# A nanobody against a halobacterial IclR-type helix-turn-helix domain

An arginine on the target's first helix sat in the middle of this site, surrounded by acidic, polar and aromatic side chains from the nanobody. The target was an HTH iclR-type domain-containing protein from Halobacteria, possibly just one domain of it, and the binder was a VHH of 118 residues. All structures and outcomes here came from computation, and no affinity was measured.

Target sequence: MKDVERAILRLLADSELSLTPNNIAKNTGYSNGYIRRECNRLADLGALEKDAEGSNPFYTITEEGKTYLKGNIDSLESIR

Starting nanobody: QVQLVESGGGLVQAGGSLRLSCAASRSLSSYRIVGWYRQAPGKQRELVADIFGSGSTIYADSVKGRFTIARDNAKNTAYLQMNSLKPEDTAVYYCNAWRVQGGIVELWGQGTQVTVSS

Predicted starting complex, target first:
Amino acid sequence: MKDVERAILRLLADSELSLTPNNIAKNTGYSNGYIRRECNRLADLGALEKDAEGSNPFYTITEEGKTYLKGNIDSLESIR
Amino acid sequence: QVQLVESGGGLVQAGGSLRLSCAASRSLSSYRIVGWYRQAPGKQRELVADIFGSGSTIYADSVKGRFTIARDNAKNTAYLQMNSLKPEDTAVYYCNAWRVQGGIVELWGQGTQVTVSS
């Protein structure tokens, strides 16, 4: 698990809110562009659910995302 | 600088209980996430439980129903109550805290050994 993935998933596990990439970037300190790319990638892998509302979609952690967060932090990178 | 100090580890028989404590040298109220990780010899460190500022929690599947995380901001302490302990729970347990303020500041404790004998 990359540091940015852990940051996104652990942040979104709090209260299970839907957050935009801008909200996630502000809270984690990563750039907006990096967060957008990583959120899209995590959604493609099923770890996040993307709710596309205009140009700034909301992301929510899935049960698969929680399983990834709970597991070995290097497992997803090893599979890729 | 804030320091995290774990205590309450030790040797216990299978089926027993332990309560781990994580004392912070300064206020924990600014830390959005407080959690426990564990590492057995030759294995990677794994998440055991997180408690969030909202009061919501997550648990590793292997400990759900047996372990309970709590935080007491008035005492600057987080707890891990471990019940129905199994030999596979044997590990060094680490307290972890995240302060989220324009970025992540992460703190780790030194760890406390938990050994569960059959």
């Amino acid at each position: 698990m990359k540091d940015v993935e852990r940051a996104i998933l652990r942040l979104l596990a709090d209260s299970e809110l839907s957050l935009t990439p801008n909200n996630i970037a502000k809270n984690t300190g990563y750039s907006n562009g990096y967060i957008r790319r990583e959120c899209n990638r995590l959604a493609d892998l099923g770890a996040l659910e993307k709710d596309a509302e205009g140009s700034n979609p909301f992301y929510t952690i899935t049960e698969e995302g929680k399983t990834y967060l709970k597991g070995n932090i290097d497992s997803l990178e090893s599979i890729r | 600088q804030v320091q995290l100090v774990e205590s309450g580890g030790g040797l216990v028989q299978a089926g027993g209980s332990l309560r781990l404590s994580c004392a912070a040298s300064r206020s924990l109220s600014s830390y959005r996430i407080v959690g426990w990780y564990r590492q057995a010899p030759g294995k990677q460190r794994e998440l055991v439980a997180d408690i969030f500022g909202s009061g919501s929690t997550i648990y590793a599947d292997s400990v759900k129903g047996r372990f309970t995380i709590a935080r007491d901001n008035a005492k600057n302490t987080a707890y891990l109550q471990m019940n129905s302990l199994k030999p596979e729970d044997t590990a060094v347990y680490y307290c972890n805290a995240w302060r989220v303020q324009g970025g992540i500041v992460e703190l780790w404790g030194q760890g406390t050994q938990v050994t569960v004998s059959s």

Numbering runs sequentially along each chain and follows no antibody scheme. The arginine was target R10, which formed salt bridges with binder D50 and E106, hydrogen-bonded to N96, and lay against I33, Y37 and W98. Nearby, CDR2 met target A13 and D14, CDR3 reached a helix ending at target N27 and T28, and the framework touched target K70 and N72. Each variant was made from the best design so far, called the parent sequence, and compared with it.

## 1. F to Y at position 52, I to W at position 104

Binder F52, in CDR2, rested on target A13 and D14, while I104, in CDR3, lay against target A7 and T28. With both replacements in place, the binder was predicted to underperform the parent sequence. No reliable binding mode emerged. Either the added hydroxyl or the bulky indole might have crowded the interface.

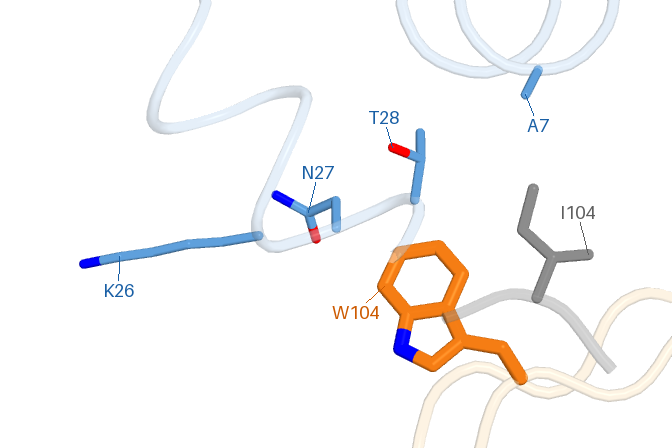
I to W at position 104, overlaid on the earlier design's pose near target A7, N27 and T28, with the old side chain gray, the new one orange and the target blue. The close-ups each come from a single predicted structure, whose polar contacts are dashed; the text goes by what most predictions agree on, which may be fewer bonds.

## 2. F to V at position 52, G to S at position 103

Binder F52 covered target A13 and D14, and G103 in CDR3 only grazed target K26 through G29. The prediction was for looser binding than the parent sequence. The complex was too uncertain to read. Valine may have covered too little of the helix, although the serine could also have contributed.

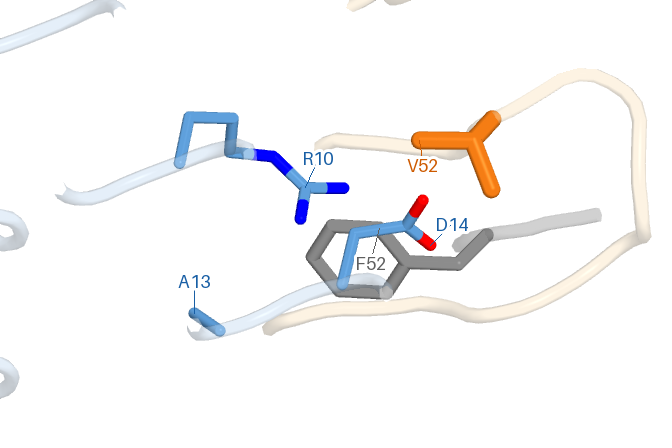
F to V at position 52, beside target R10, A13 and D14.

## 3. E to D at position 106

Binder E106, in CDR3, formed salt bridges with target R6 and R10. This variant came out as the weaker predicted binder and could not be placed with confidence. Aspartate keeps the charge but is one methylene shorter, so reach to the arginines probably mattered.

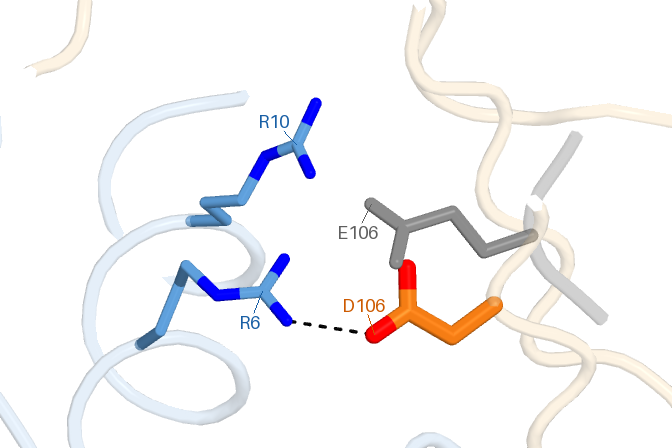
E to D at position 106, with target R6 and R10.

## 4. F to I at position 52

Here the binder's phenyl ring over target A13 and D14 was replaced alone. With isoleucine, the modelled binder fell behind the parent sequence and had no dependable pose. Hydrophobicity was apparently insufficient, perhaps because a branched side chain cannot lie against the helix as a flat ring does.

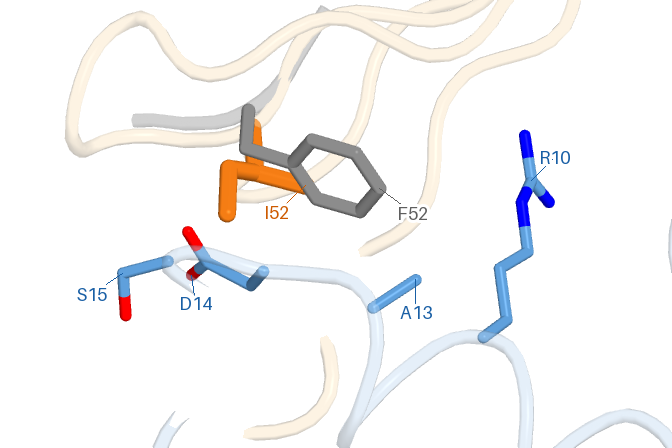
F to I at position 52, overlaid on the earlier design's pose near target R10, A13 and D14.

## 5. F to W at position 52

The same binder ring, resting on target A13 and D14, was exchanged for a larger aromatic group. Binding was computed to be looser than for the parent sequence, again without a convincing complex. Taken with isoleucine, this suggested that the site favored phenylalanine's particular size and shape.

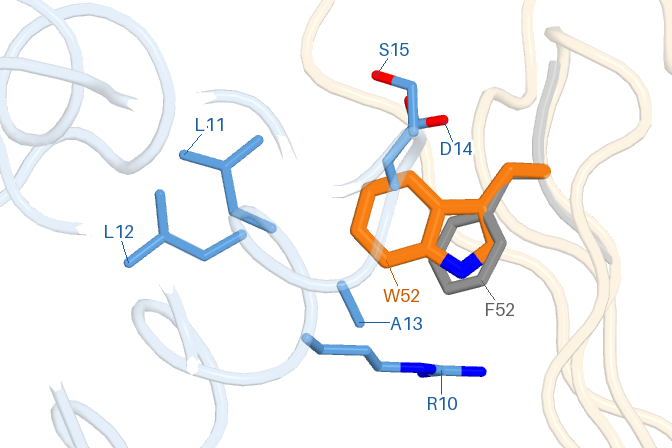
F to W at position 52, overlaid on the earlier design's pose along target R10 through S15.

## 6. S to G at position 54, I to Q at position 104

Binder S54, in CDR2, hydrogen-bonded to target D14, and I104 leaned on target A7 and T28. The variant was expected to be the weaker binder. Its position on the target was unresolved, and the cost could have come from losing either the hydroxyl or the nonpolar packing. The starting design remained the parent sequence.

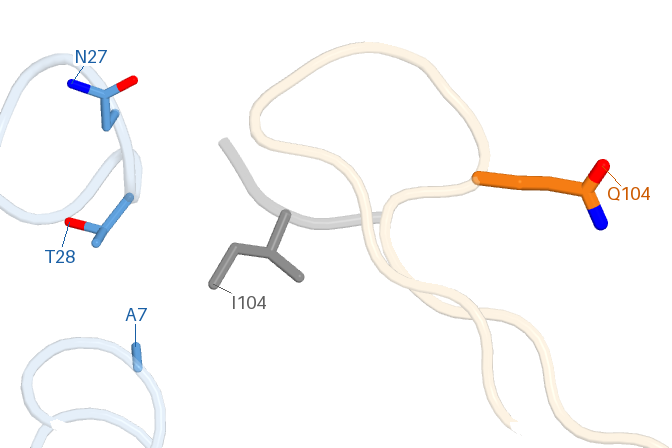
I to Q at position 104, overlaid on the earlier design's pose near target A7, N27 and T28.

## 7. Q to G at position 101, G to H at position 103

In the binder's CDR3, Q101 had no lasting contact with the target, and G103 brushed target K26 through G29. With these replacements, the binder was predicted to outbind the parent sequence by a wide margin, and both were carried forward.

G101 now made a main-chain hydrogen bond with the backbone of target N27, while H103 only skimmed N27 through G29. Elsewhere, binder R32 and I33 settled against target D14, and binder R45 paired backbone to backbone with target I73. Binder Y37 lost its packing on R10, and S54 and S56 lost their hydrogen bonds to D14 and S15, respectively.

Glycine can adopt backbone angles that other residues find costly, so moving it may have let the loop fit the end of the target helix. The contributions of the two replacements were not separated.

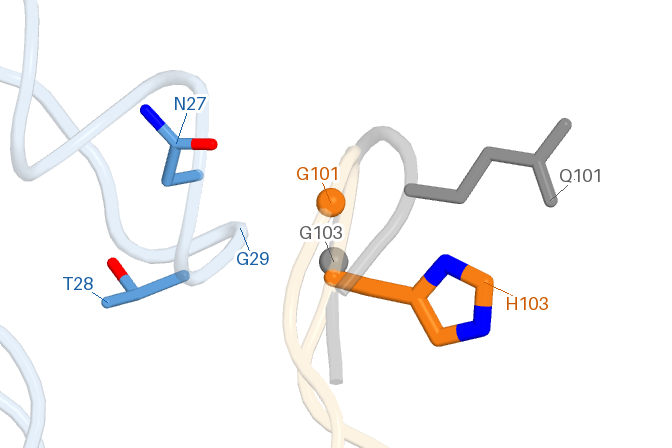
Q to G at position 101 and G to H at position 103, beside target N27, T28 and G29.

## 8. S to N at position 54, I to V at position 104

Binder S54 now hydrogen-bonded to target E16, while I104 packed against target T28 and bonded to it through the backbone. The prediction was for tighter binding, and this variant became the parent sequence.

N54 kept the bond to E16, packed against it, and added hydrogen bonds to the backbone of target A13 and D14. V104 preserved the T28 contacts. Binder Y37 gained a hydrogen bond to R10, and G102 traded a backbone bond with target K26 for one with G29. An asparagine amide suits the exposed carbonyls at a helix end, which offered a plausible explanation, though valine may have shared in the gain.

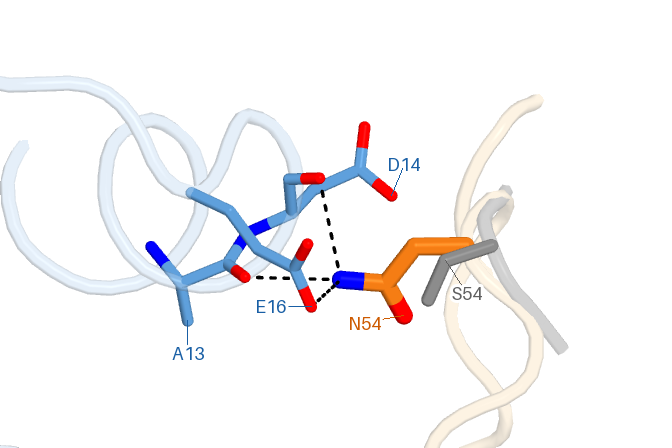
S to N at position 54, with target A13, D14 and E16.

## 9. I to L at position 33, G to R at position 53

Binder I33, in CDR1, touched target R10 and D14, and the backbone of G53, in CDR2, hydrogen-bonded to D14. This variant was much the weaker binder in the prediction.

L33 retained only R10, and R53 hardly met D14 despite their opposite charges. Binder N54 lost its bond to A13, and framework Q44 and R45 lost their packing on target N72 and backbone bond to I73, respectively. A large side chain at 53 may have displaced the CDR2 turn, but leucine could not be cleared of blame.

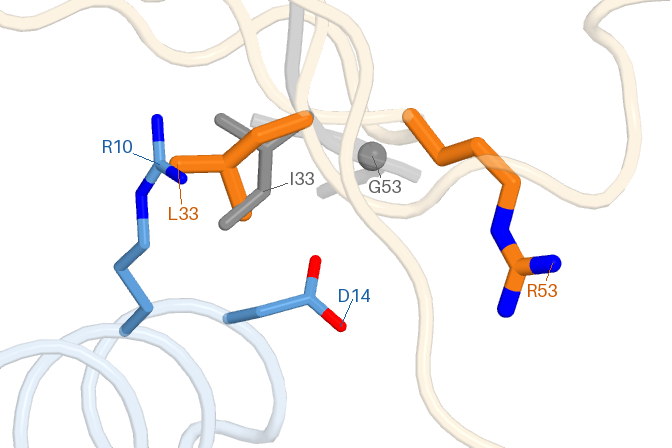
I to L at position 33 and G to R at position 53, near target R10 and D14.

## 10. G to Y at position 101

Binder G101 was hydrogen-bonded, backbone to backbone, with target N27. With tyrosine there, the binder was predicted to fall far short of the parent sequence. Y101 made only glancing contact with N27, and neighboring G102 lost its backbone bond to target G29. Since glutamine had also failed to engage here, the close approach probably depended on glycine's flexibility or lack of bulk.

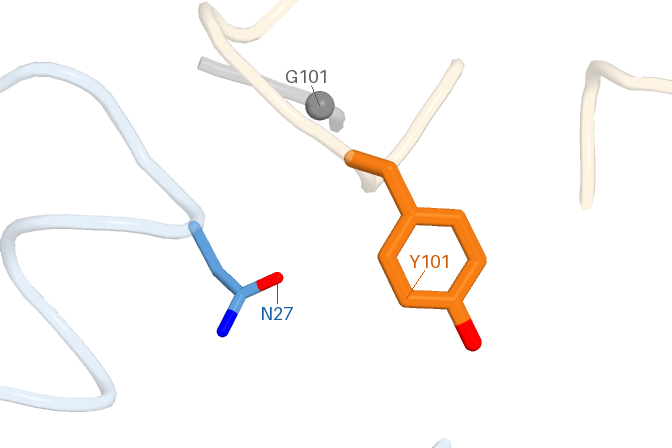
G to Y at position 101, beside target N27.

## 11. D to E at position 50, V to G at position 100

Binder D50, in CDR2, formed a salt bridge with target R10, and V100, in CDR3, rested on target N27. The computed outcome was looser binding than the parent sequence.

E50 kept the salt bridge, but G100 scarcely reached N27. Also lost were binder Y37's bond to R10, W98's packing on A7 and G102's backbone bond to N27. The longer acid may have disturbed the arginine's surroundings, or removing valine may have left CDR3 less well supported.

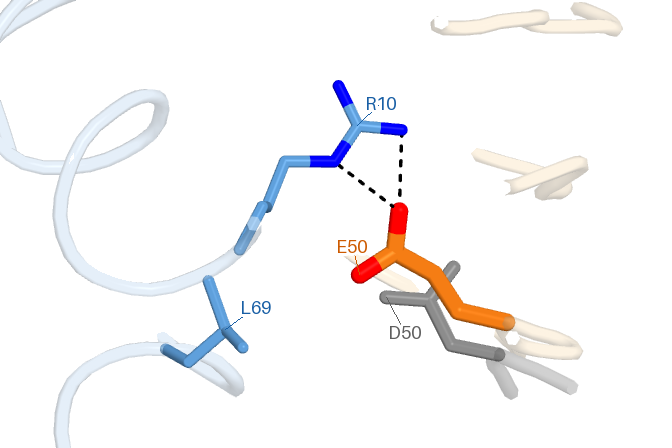
D to E at position 50, with target R10 and L69.

## 12. F to S at position 52

Binder F52 still lay across target A13 and D14. The serine variant was predicted to be a much weaker binder than the parent sequence, and no trustworthy pose was found. A small polar side chain presumably left bare the surface that the ring had fitted.

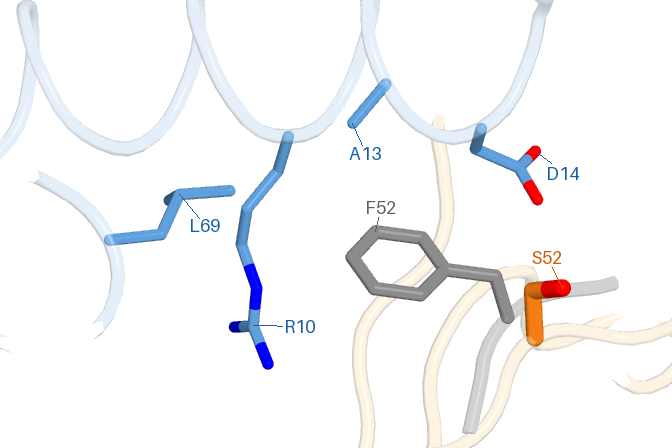
F to S at position 52, overlaid on the earlier design's pose near target R10, A13, D14 and L69.

## 13. I to P at position 33, G to L at position 101

Binder I33 contacted target R10 and D14, and G101 held the backbone of target N27. With both replaced, the modelled binder did far worse than the parent sequence and had no well-defined placement. Proline restricts the main chain and removes an amide hydrogen, while leucine adds bulk where tyrosine had fared badly. Either might have been enough.

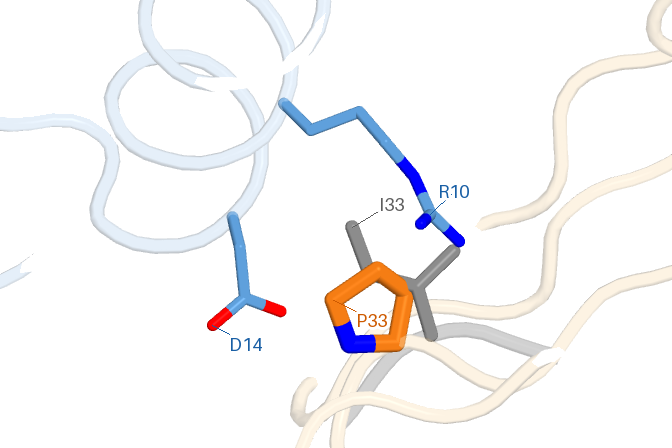
I to P at position 33, near target R10 and D14.

## 14. V to I at position 100

Binder V100 packed against target N27. The prediction for this one-carbon extension was looser binding than the parent sequence. I100 kept N27 and also reached target L11, but binder G102 lost its backbone bonds to N27 and G29. The extra bulk seemed to buy a hydrophobic contact at the expense of the loop's main-chain fit.

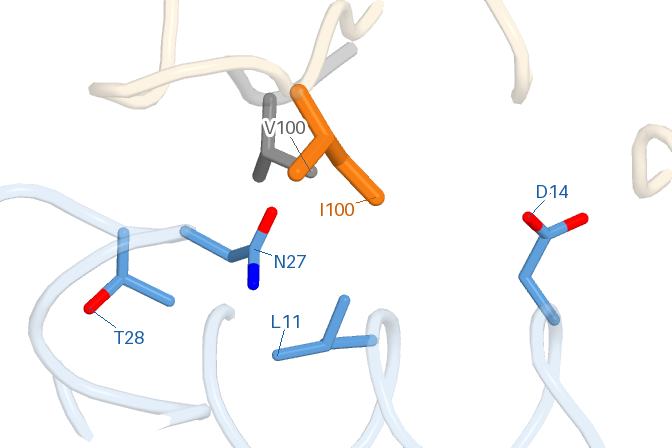
V to I at position 100, among target L11, D14, N27 and T28.

## 15. D to E at position 50, E to Q at position 106

Binder D50 paired with target R10, and E106 with both R6 and R10. This variant was expected to be by far the weaker binder, and its docking was uncertain. Because E50 had kept its salt bridge in variant 11, suspicion fell on the loss of charge at 106, although that replacement was not tested alone.

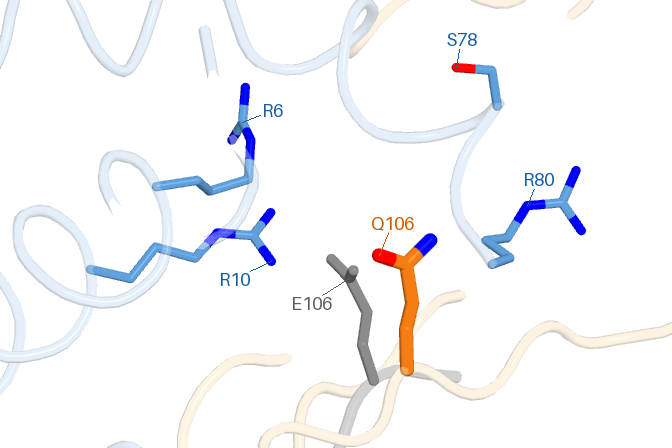
E to Q at position 106, with target R6, R10, S78 and R80.

## 16. R to K at position 32, G to A at position 102

Binder R32, in CDR1, lay against target D14 and formed a salt bridge with it, while G102 made backbone bonds with target N27 and G29. With these replacements, predicted binding dropped far below that of the parent sequence. No credible complex remained to inspect. Lysine lacks arginine's broad guanidinium group, and even a methyl can strain a glycine turn, so either replacement could have been responsible.

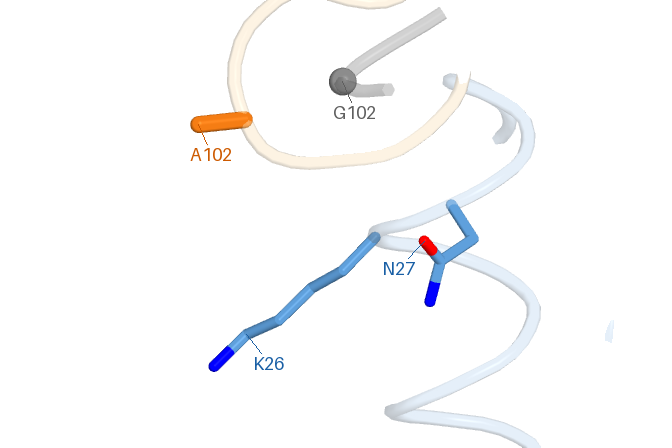
G to A at position 102, beside target K26 and N27.

## 17. I to V at position 33

Binder I33 sat against target R10 and D14. Binding was computed to be tighter with valine, and this variant became the parent sequence.

V33 touched only R10, but binder F52 now also packed on R10, and V100 gained target T28. Trimming a carbon while keeping the beta branch may have let neighboring residues settle closer. Leucine had also given up D14, in a variant that fared much worse, so shedding that contact was unlikely to be the explanation by itself.

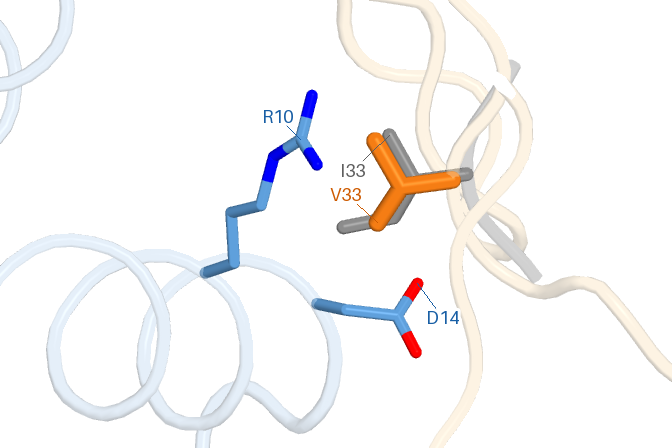
I to V at position 33, near target R10 and D14.

## 18. F to I at position 52

Binder F52 now spanned target R10, A13 and D14. The isoleucine variant was a far weaker predicted binder than this parent sequence and lacked a reliable pose. As in variant 4, a branched aliphatic group apparently could not stand in for the ring.

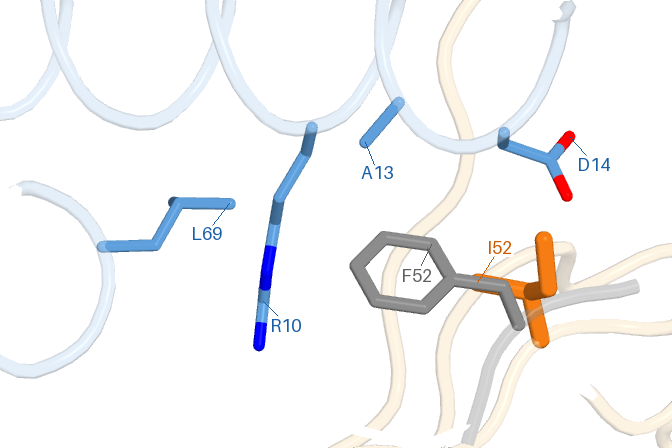
F to I at position 52, overlaid on the earlier design's pose near target R10, A13, D14 and L69.

## 19. D to I at position 50

Binder D50 supplied a negative charge to target R10. With isoleucine in its place, the binder was predicted to underperform the parent sequence badly. The model settled on no clear complex. A nonpolar side chain probably left the enclosed arginine short of charge compensation.

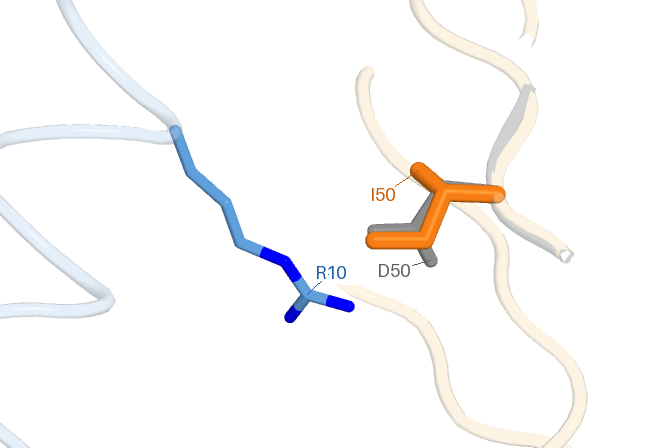
D to I at position 50, overlaid on the earlier design's pose beside target R10.

## What the predictions favored

The best design was variant 17, which carried I to V at position 33, S to N at 54, Q to G at 101, G to H at 103 and I to V at 104. It was predicted to bind far better than the starting nanobody, although confidence in its interface was only moderate.

Final nanobody: QVQLVESGGGLVQAGGSLRLSCAASRSLSSYRVVGWYRQAPGKQRELVADIFGNGSTIYADSVKGRFTIARDNAKNTAYLQMNSLKPEDTAVYYCNAWRVGGHVVELWGQGTQVTVSS

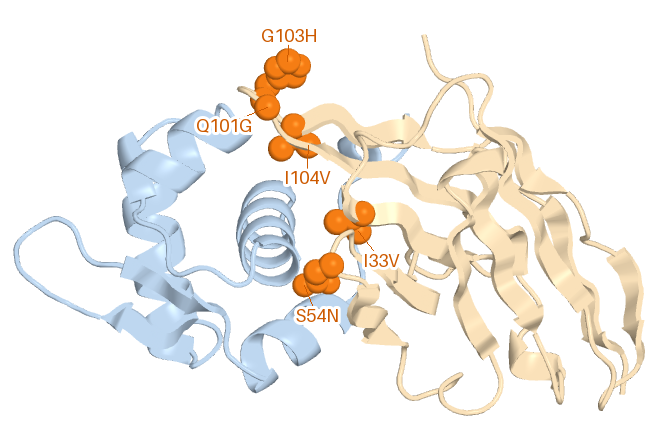
The whole final complex, with the target pale blue, the binder pale orange and the side chains that differ from the start as orange spheres.

Around target R6 and R10, the predictions favored acids of the right reach: aspartate at binder position 50 and glutamate at 106. Binder Y37, N96 and W98 completed that enclosure, and framework residues lay along target K70, N72 and I73, but none of those binder residues was varied.

Over target R10, A13 and D14, the models preferred phenylalanine at binder position 52 to every alternative tried, and valine to isoleucine at 33. Binder R32, G53 and N54 provided charge and hydrogen bonds around target D14 and E16, though these positions were only changed in pairs with others.

At target N27 through G29, the favored arrangement was a close-fitting CDR3 backbone, with glycines at binder positions 101 and 102 and valines at 100 and 104. The clearest things to avoid, by these predictions, were extra bulk at 100 or 101, replacing the phenyl ring at 52, and shortening or neutralizing the acids that faced the target's arginines.